# Tuning an antibody against the sulfur carrier protein ThiS

The target, ThiS from a candidate bacterial phylum: MEIRLNGKVREVADGTTVRRLLDELGLHPLRVAVQRNLDIIKRDRYEAVVLQPGDTIEILTFMAGG

The starting antibody Fv: VH: QVQLVESGGGVVQPGRSLRLSCASSGFTYDNYVMHWVRQPPGKGLEWVAFIYYVADEKYYSDSVKGRFTISRDNSKNTVYLQMNSLRAEDTALYYCARHDLTKDPDIDNVYWGQGTLVTVSS VL: EIVLTQSPSSLSASVQDRVTITCRASQVIKKWLAWFQQKPGKAPKLLIYAANKLQSGVPSRFRGSGSGTDFTLTISSLQPEDFATYYCQQLYSEVYTFGGGTKVDIK

Computed backbone of the complex, before any changes:
Amino acid sequence: MEIRLNGKVREVADGTTVRRLLDELGLHPLRVAVQRNLDIIKRDRYEAVVLQPGDTIEILTFMAGG
Amino acid sequence: QVQLVESGGGVVQPGRSLRLSCASSGFTYDNYVMHWVRQPPGKGLEWVAFIYYVADEKYYSDSVKGRFTISRDNSKNTVYLQMNSLRAEDTALYYCARHDLTKDPDIDNVYWGQGTLVTVSS
Amino acid sequence: EIVLTQSPSSLSASVQDRVTITCRASQVIKKWLAWFQQKPGKAPKLLIYAANKLQSGVPSRFRGSGSGTDFTLTISSLQPEDFATYYCQQLYSEVYTFGGGTKVDIK
Repeated sequence: MEIRLNGKVREVADGTTVRRLLDELGLHPLRVAVQRNLDIIKRDRYEAVVLQPGDTIEILTFMAGG
Repeated sequence: QVQLVESGGGVVQPGRSLRLSCASSGFTYDNYVMHWVRQPPGKGLEWVAFIYYVADEKYYSDSVKGRFTISRDNSKNTVYLQMNSLRAEDTALYYCARHDLTKDPDIDNVYWGQGTLVTVSS
Repeated sequence: EIVLTQSPSSLSASVQDRVTITCRASQVIKKWLAWFQQKPGKAPKLLIYAANKLQSGVPSRFRGSGSGTDFTLTISSLQPEDFATYYCQQLYSEVYTFGGGTKVDIK
């Protein structure tokens, strides 16, 4: 199925969760902010939110410590 | 030009409270995280607290949990550290550090303040 | 909390020496390790993030390596401005921790 991720079209497997998408991207689930269709997805929901065809996903991240 | 400025440090007796501030200027967006990091004189760095740009997500080191509270006021571009029940071992230079969140994981903008000194002594 | 053990705690070296500093985590932290440099009276400066990625503006003589629990910072040819204290930091867990630091002094 097809989603829009950070403004670019991306193919993902049916049933992909937000958490699985983060894992596929190599991103840390504690070091991101995720919006799905303009709604902020809370971190404790990453395993439960299943992506749908045509979803618009915005992911912001940081990689360094402080 | 972006800048972080810590303030609110001073000399206090054990058991008292202080509030530290970290004021941001020159930044143009709110998608960031803020840390407090402390360094006792002549010693190493110790991470203290973290606040995500969503104010309900906060984390604390075990050494300060229950005594310190991190918070933010977006209208003032300021992050706070409320330090209660201060102990001698809380004596340190307190830095704030900021990370901007980006869409490119290979870009990480990190900014540090100059630090504010907290001395807890009898 | 995750404990980071740095080795050595201090070392003396000459300009142009190769310097190696290690950081061992008490549990697997994958790639989520950063290295910082700190000079007296200054805020820490990020050198390396994600175990092996060089921060913008940091000289290429600095190299990070490792994953999992064992990590290394290498300075391939020590320069006068590299005499400082170096810290590793993990950002794998909700609670960040620093290593104890490694002081690099002129021999």

Antibody residues are marked HC (heavy chain) or LC (light chain) and numbered sequentially along each chain. Unmarked residues belong to the target.

The site centred on the target's Glu58–Thr61 strand and the tail that follows, Phe62 to Gly66. HC CDR3 ran along this stretch, and the tail reached between the two chains. Nearby, LC CDR3 met the His28–Arg31 loop, and HC CDR2 reached Val32, Ala33 and the helical Arg43.

All structures and binding outcomes here were predicted by computer, not measured. Each candidate was built from, and compared with, the incumbent, the best design up to that point.

## HC Asp100→Glu

When HC Asp100→Glu was introduced, predicted binding held steady. Either acid only grazed Thr61 and Phe62, so the extra methylene probably had little to act on. HC Tyr53 lost touch with Ala33, and the starting design remained the incumbent.

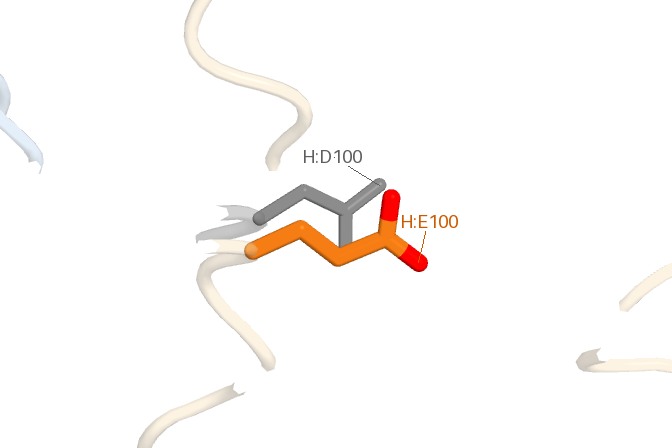
HC Asp100→Glu, with the old side chain gray and the new one orange; target residues, blue in these close-ups, are too distant to appear. Dashes in these pictures mark polar contacts in a single prediction; some don't hold up in repeat predictions, and the text doesn't count them.

## HC Tyr52→Asp, Asp100→Glu and Thr102→Leu

Together, these mutations were expected to raise affinity. HC Tyr52 had touched Phe62 and hydrogen-bonded to the Val32 backbone, whereas aspartate made no lasting contact. HC Glu100 stayed peripheral, and HC Leu102 kept the backbone hydrogen bond to Thr61. Elsewhere, HC Ala97 and LC Phe98 met Gly66, perhaps seating the tail better. No single mutation could be credited, and all three were carried forward.

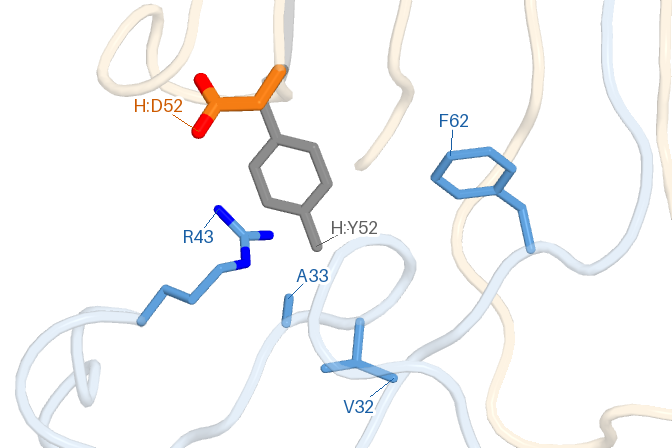
HC Tyr52→Asp beside Val32, Ala33, Arg43 and Phe62.

## HC His99→Phe with LC Ala50→Leu and Glu94→Met

For this triple mutant, the predicted result was a large loss against the incumbent. The model could not place it reliably on the target. HC His99 had hydrogen-bonded to the Ala64 and Gly65 backbone, which a phenyl ring cannot do. That was a plausible cause, but LC Ala50, near Met63, and LC Glu94, against Leu30, had changed too.

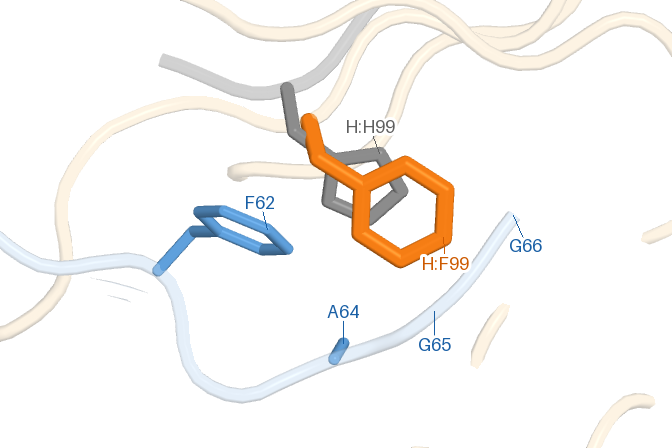
HC His99→Phe overlaid on the earlier design's pose, with Phe62, Ala64, Gly65 and Gly66.

## HC Leu101→Ile

According to the prediction, HC Leu101→Ile bound far worse than the incumbent. Leucine had nestled against Leu60, Thr61 and Phe62, while the variant yielded no trustworthy complex. Isoleucine is similarly hydrophobic but branches closer to the backbone, so shape was the likely problem.

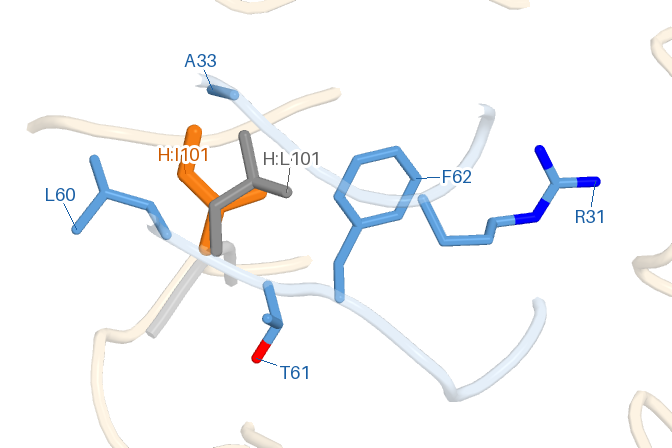
HC Leu101→Ile with Arg31, Ala33, Leu60, Thr61 and Phe62.

## HC His99→Asn

Relative to the incumbent, HC His99→Asn made a better predicted binder. Asparagine kept the Phe62 contact and the hydrogen bonds to the Ala64 and Gly65 backbone, without histidine's packing against those small residues. HC Leu101 gained Val32 and LC Tyr96 gained Gly65, although other light-chain contacts with the tail lapsed. An amide may supply the needed polarity with less bulk than a ring. This candidate became the incumbent.

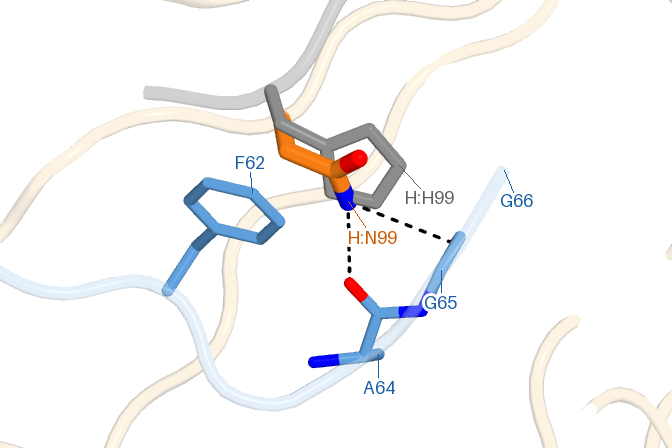
HC His99→Asn with Phe62, Ala64, Gly65 and Gly66.

## LC Glu94→Thr

LC Glu94→Thr was worth a look because it impaired predicted binding. In the incumbent, this CDR3 glutamate lay against Leu30 and formed a salt bridge with Arg43. Short, neutral threonine merely brushed Leu30 and lost the bridge, which apparently outweighed new contacts elsewhere with Gly65 and Gly66.

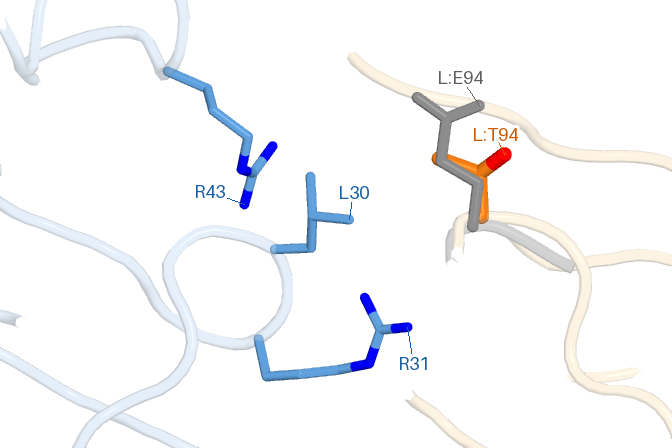
LC Glu94→Thr with Leu30, Arg31 and Arg43.

## HC Asn99→Ile

With HC Asn99→Ile in place, predicted binding was far looser. No dependable pose emerged. Isoleucine's side chain cannot replace asparagine's hydrogen bonds to Ala64 and Gly65, suggesting that the tail's backbone needed a polar partner here.

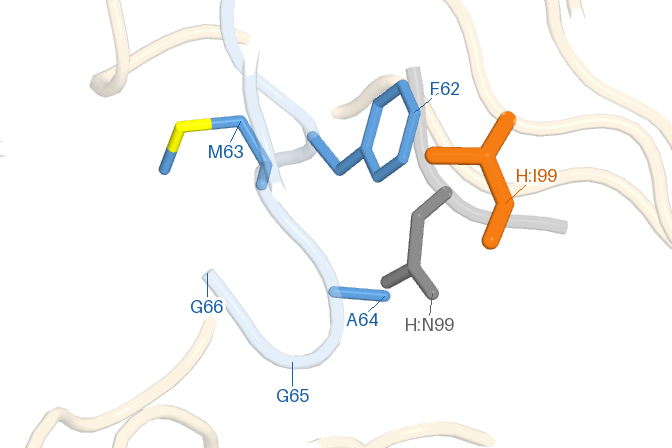
HC Asn99→Ile beside the tail from Phe62 to Gly66.

## HC Tyr29→Phe

HC Tyr29→Phe, in CDR1, was expected to lower affinity. Tyrosine had only skimmed Leu60, and phenylalanine made no persistent contact. So faint a change in contacts did not explain the loss.

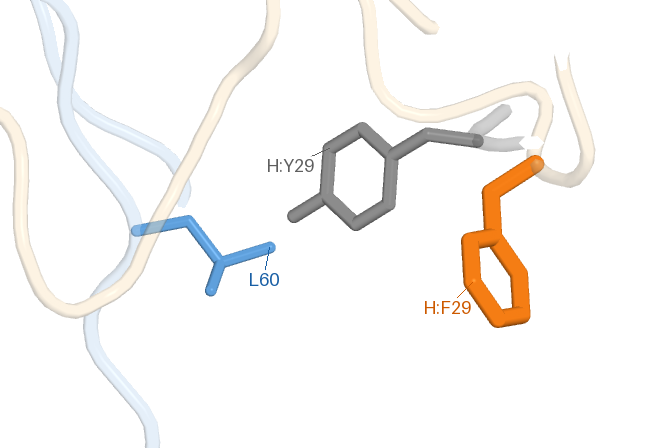
HC Tyr29→Phe near Leu60.

## HC Leu101→Ile alongside HC Asn99

HC Leu101→Ile was examined on the newer incumbent, and the predicted result was a loss, though milder than before. Isoleucine touched Leu60, Thr61 and Phe62 but missed Val32, which leucine reached. In both backgrounds, leucine's shape seemed to suit this hydrophobic patch better.

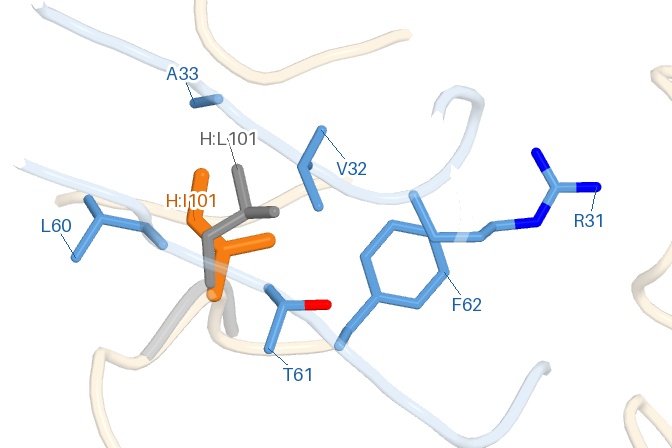
HC Leu101→Ile with Val32, Leu60, Thr61 and Phe62 among its neighbours.

## HC His35→Asp, Tyr59→Leu and Val110→Thr

The model predicted that this combination bound far worse than the incumbent. It found no convincing arrangement for the complex. HC His35 had rested against Gly66, HC Tyr59 had grazed Leu30, Arg31 and Arg43, and HC Val110 had brushed Gly65. A negative charge beside the enclosed tail might have been costly, but the individual effects could not be separated.

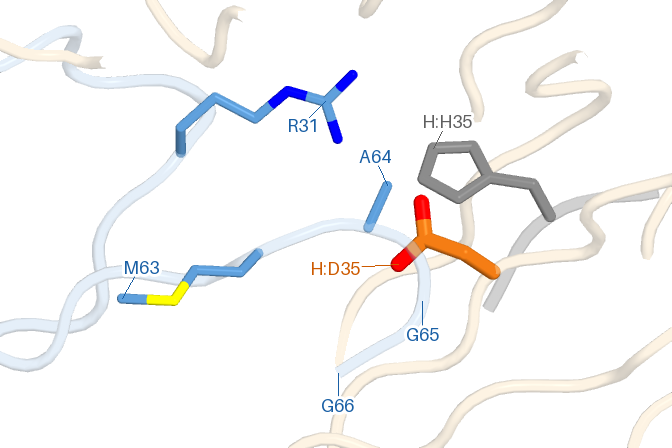
HC His35→Asp with Arg31 and the tail from Met63 to Gly66.

## HC Asn99→Gln

HC Asn99→Gln gave a binder predicted to be about equivalent to the incumbent. The longer amide kept the Phe62 contact and the hydrogen bond to Ala64, but dropped the one to Gly65. The amide group therefore seemed to matter more than its exact reach. Asparagine stayed.

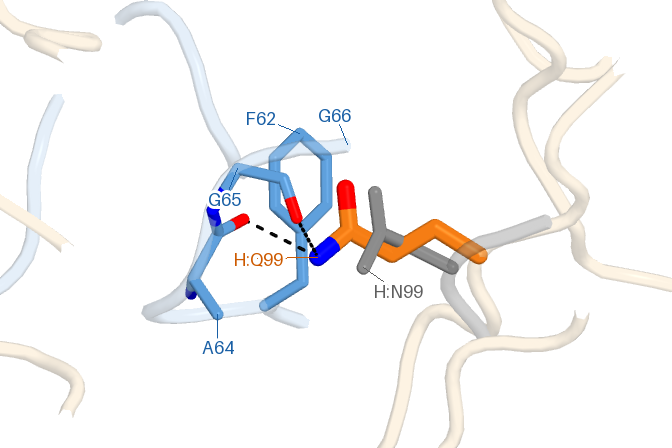
HC Asn99→Gln with Phe62, Ala64, Gly65 and Gly66.

## HC Glu57→Trp and Pro105→Ser with LC Tyr96→Leu

This trio was notable for impairing predicted binding. HC Trp57 leaned on Arg43 where glutamate had formed a salt bridge, and HC Ser105 loosened proline's contact with Met63. LC Leu96 lost tyrosine's hydrogen bond to Arg31 and its close fit against Arg31 and Gly65. Packing around Ala64 also thinned, despite new contacts with Gly65. Any of the mutations could have contributed.

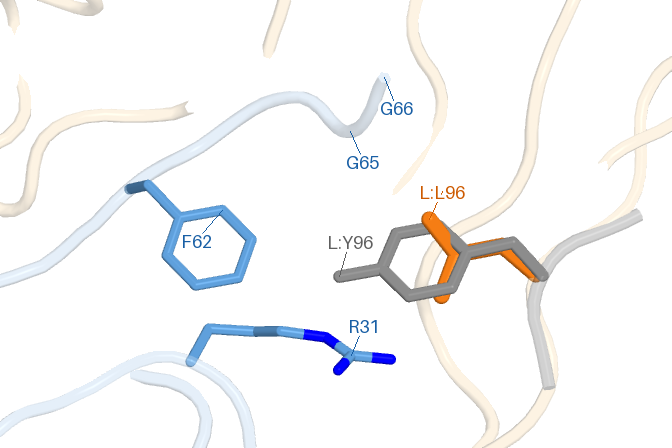
LC Tyr96→Leu with Arg31, Phe62, Gly65 and Gly66.

## HC Pro105→Glu with LC Tyr49→Arg and Ser93→Asp

Introducing these three mutations led to much looser predicted binding. HC Glu105 only skimmed Met63, and LC Arg49, in the framework, kept Met63 but lost Ala64. LC Asp93 lacked the backbone hydrogen bond to Arg31, and LC Glu94 parted from Arg43. Charges probably suited the nonpolar Met63–Ala64 surface poorly, though no mutation was tested alone.

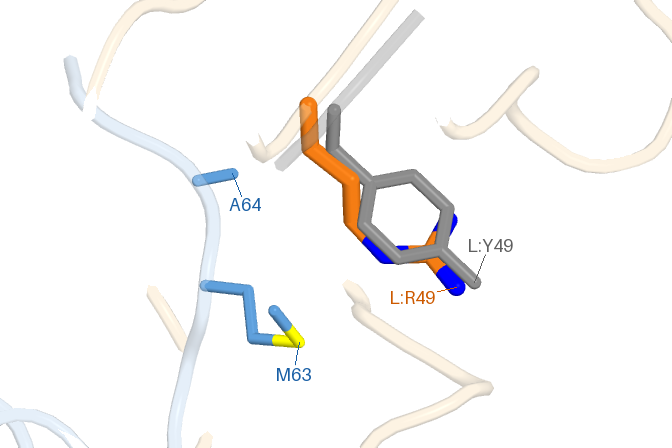
LC Tyr49→Arg with Met63 and Ala64.

## HC Tyr53→Phe

HC Tyr53→Phe was expected to leave affinity intact. Both rings sat against Ala33, so the hydroxyl appeared dispensable. HC Asp56 lost its salt bridge to Lys42, while Arg43 switched from LC Glu94 to HC Asp52, which may have compensated. The incumbent was retained.

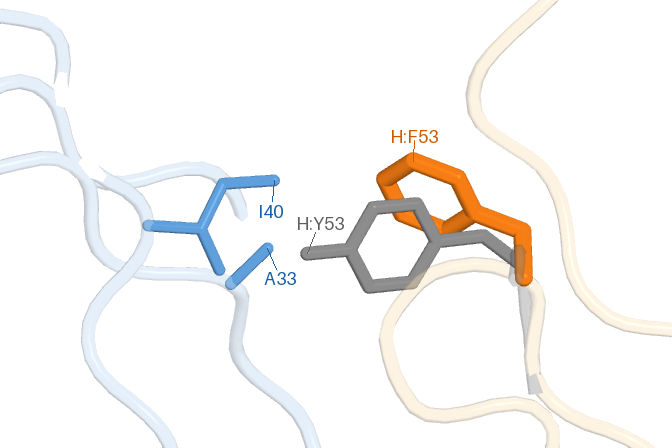
HC Tyr53→Phe with Ala33 and Ile40.

## LC Lys31→Thr

For LC Lys31→Thr, the computed result was parity with the incumbent. The CDR1 lysine's hydrogen bond to the Gly26 backbone disappeared, as did the contact between LC Trp32 and Leu27. These interactions at the rim evidently added little, and the mutation was not kept.

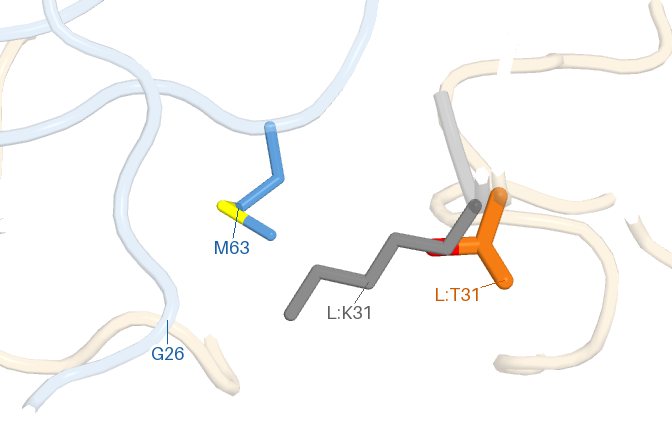
LC Lys31→Thr with Gly26 and Met63.

## LC Tyr96→Phe

According to the prediction, LC Tyr96→Phe bound better than the incumbent. Removing the hydroxyl cost a hydrogen bond to Arg31, but the ring stayed against Arg31 and Gly65 and now also met Phe62. Aromatic packing seemed more valuable here than the polar contact, consistent with the looser fit of leucine earlier. The mutation was carried forward.

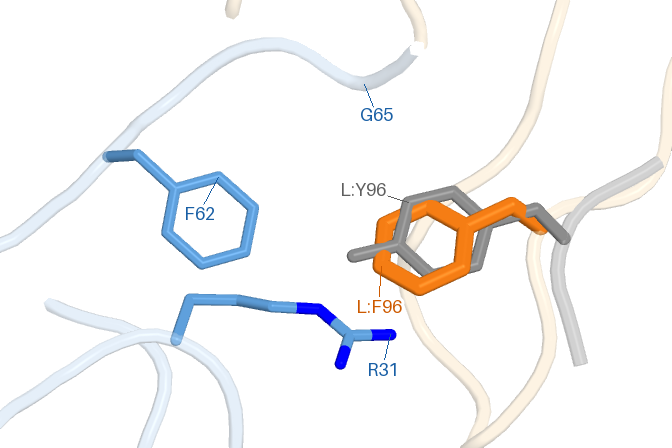
LC Tyr96→Phe with Arg31, Phe62 and Gly65.

## What ThiS wants from a binder

The best design overall: VH: QVQLVESGGGVVQPGRSLRLSCASSGFTYDNYVMHWVRQPPGKGLEWVAFIDYVADEKYYSDSVKGRFTISRDNSKNTVYLQMNSLRAEDTALYYCARNELLKDPDIDNVYWGQGTLVTVSS VL: EIVLTQSPSSLSASVQDRVTITCRASQVIKKWLAWFQQKPGKAPKLLIYAANKLQSGVPSRFRGSGSGTDFTLTISSLQPEDFATYYCQQLYSEVFTFGGGTKVDIK

It carried HC Tyr52→Asp, His99→Asn, Asp100→Glu and Thr102→Leu, plus LC Tyr96→Phe. Its modelled interface was confident, and its predicted binding was far better than at the start.

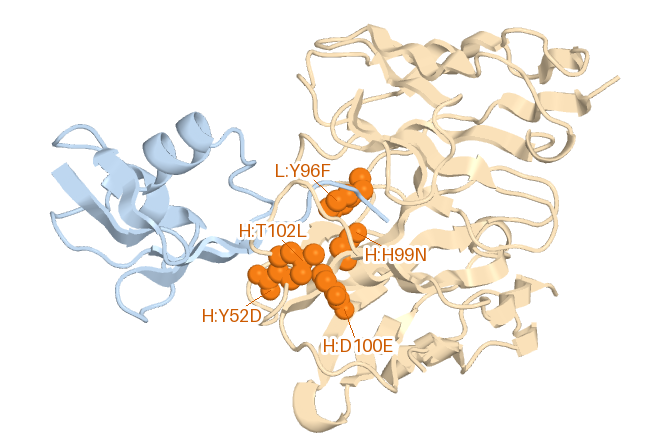
The final complex, with the target pale blue, the antibody pale orange and mutated side chains as orange spheres.

The predictions favored a binder that surrounded Phe62 with nonpolar groups and offered the tail's backbone polar partners. That meant an amide at HC 99, leucine at HC 101 against Val32 and Leu60–Phe62, and phenylalanine at LC 96 against Arg31, Phe62 and Gly65. Backbone hydrogen bonds from HC 102 to Thr61 and from LC CDR3 to His28 and Arg31 supported this core.

Around it, the predictions favored acidic partners for Arg43. HC Glu57 filled that role in the final model, and LC Glu94 outperformed threonine, although its contacts were absent from that model. HC 53 accepted either aromatic ring tried, and LC 31 tolerated threonine.

The changes to avoid, by these predictions, were a hydrophobic side chain at HC 99, isoleucine at HC 101 and phenylalanine at HC 29. New charges beside the tail at HC 35, HC 105 or LC 49 also looked risky, though that evidence came only from combined mutations.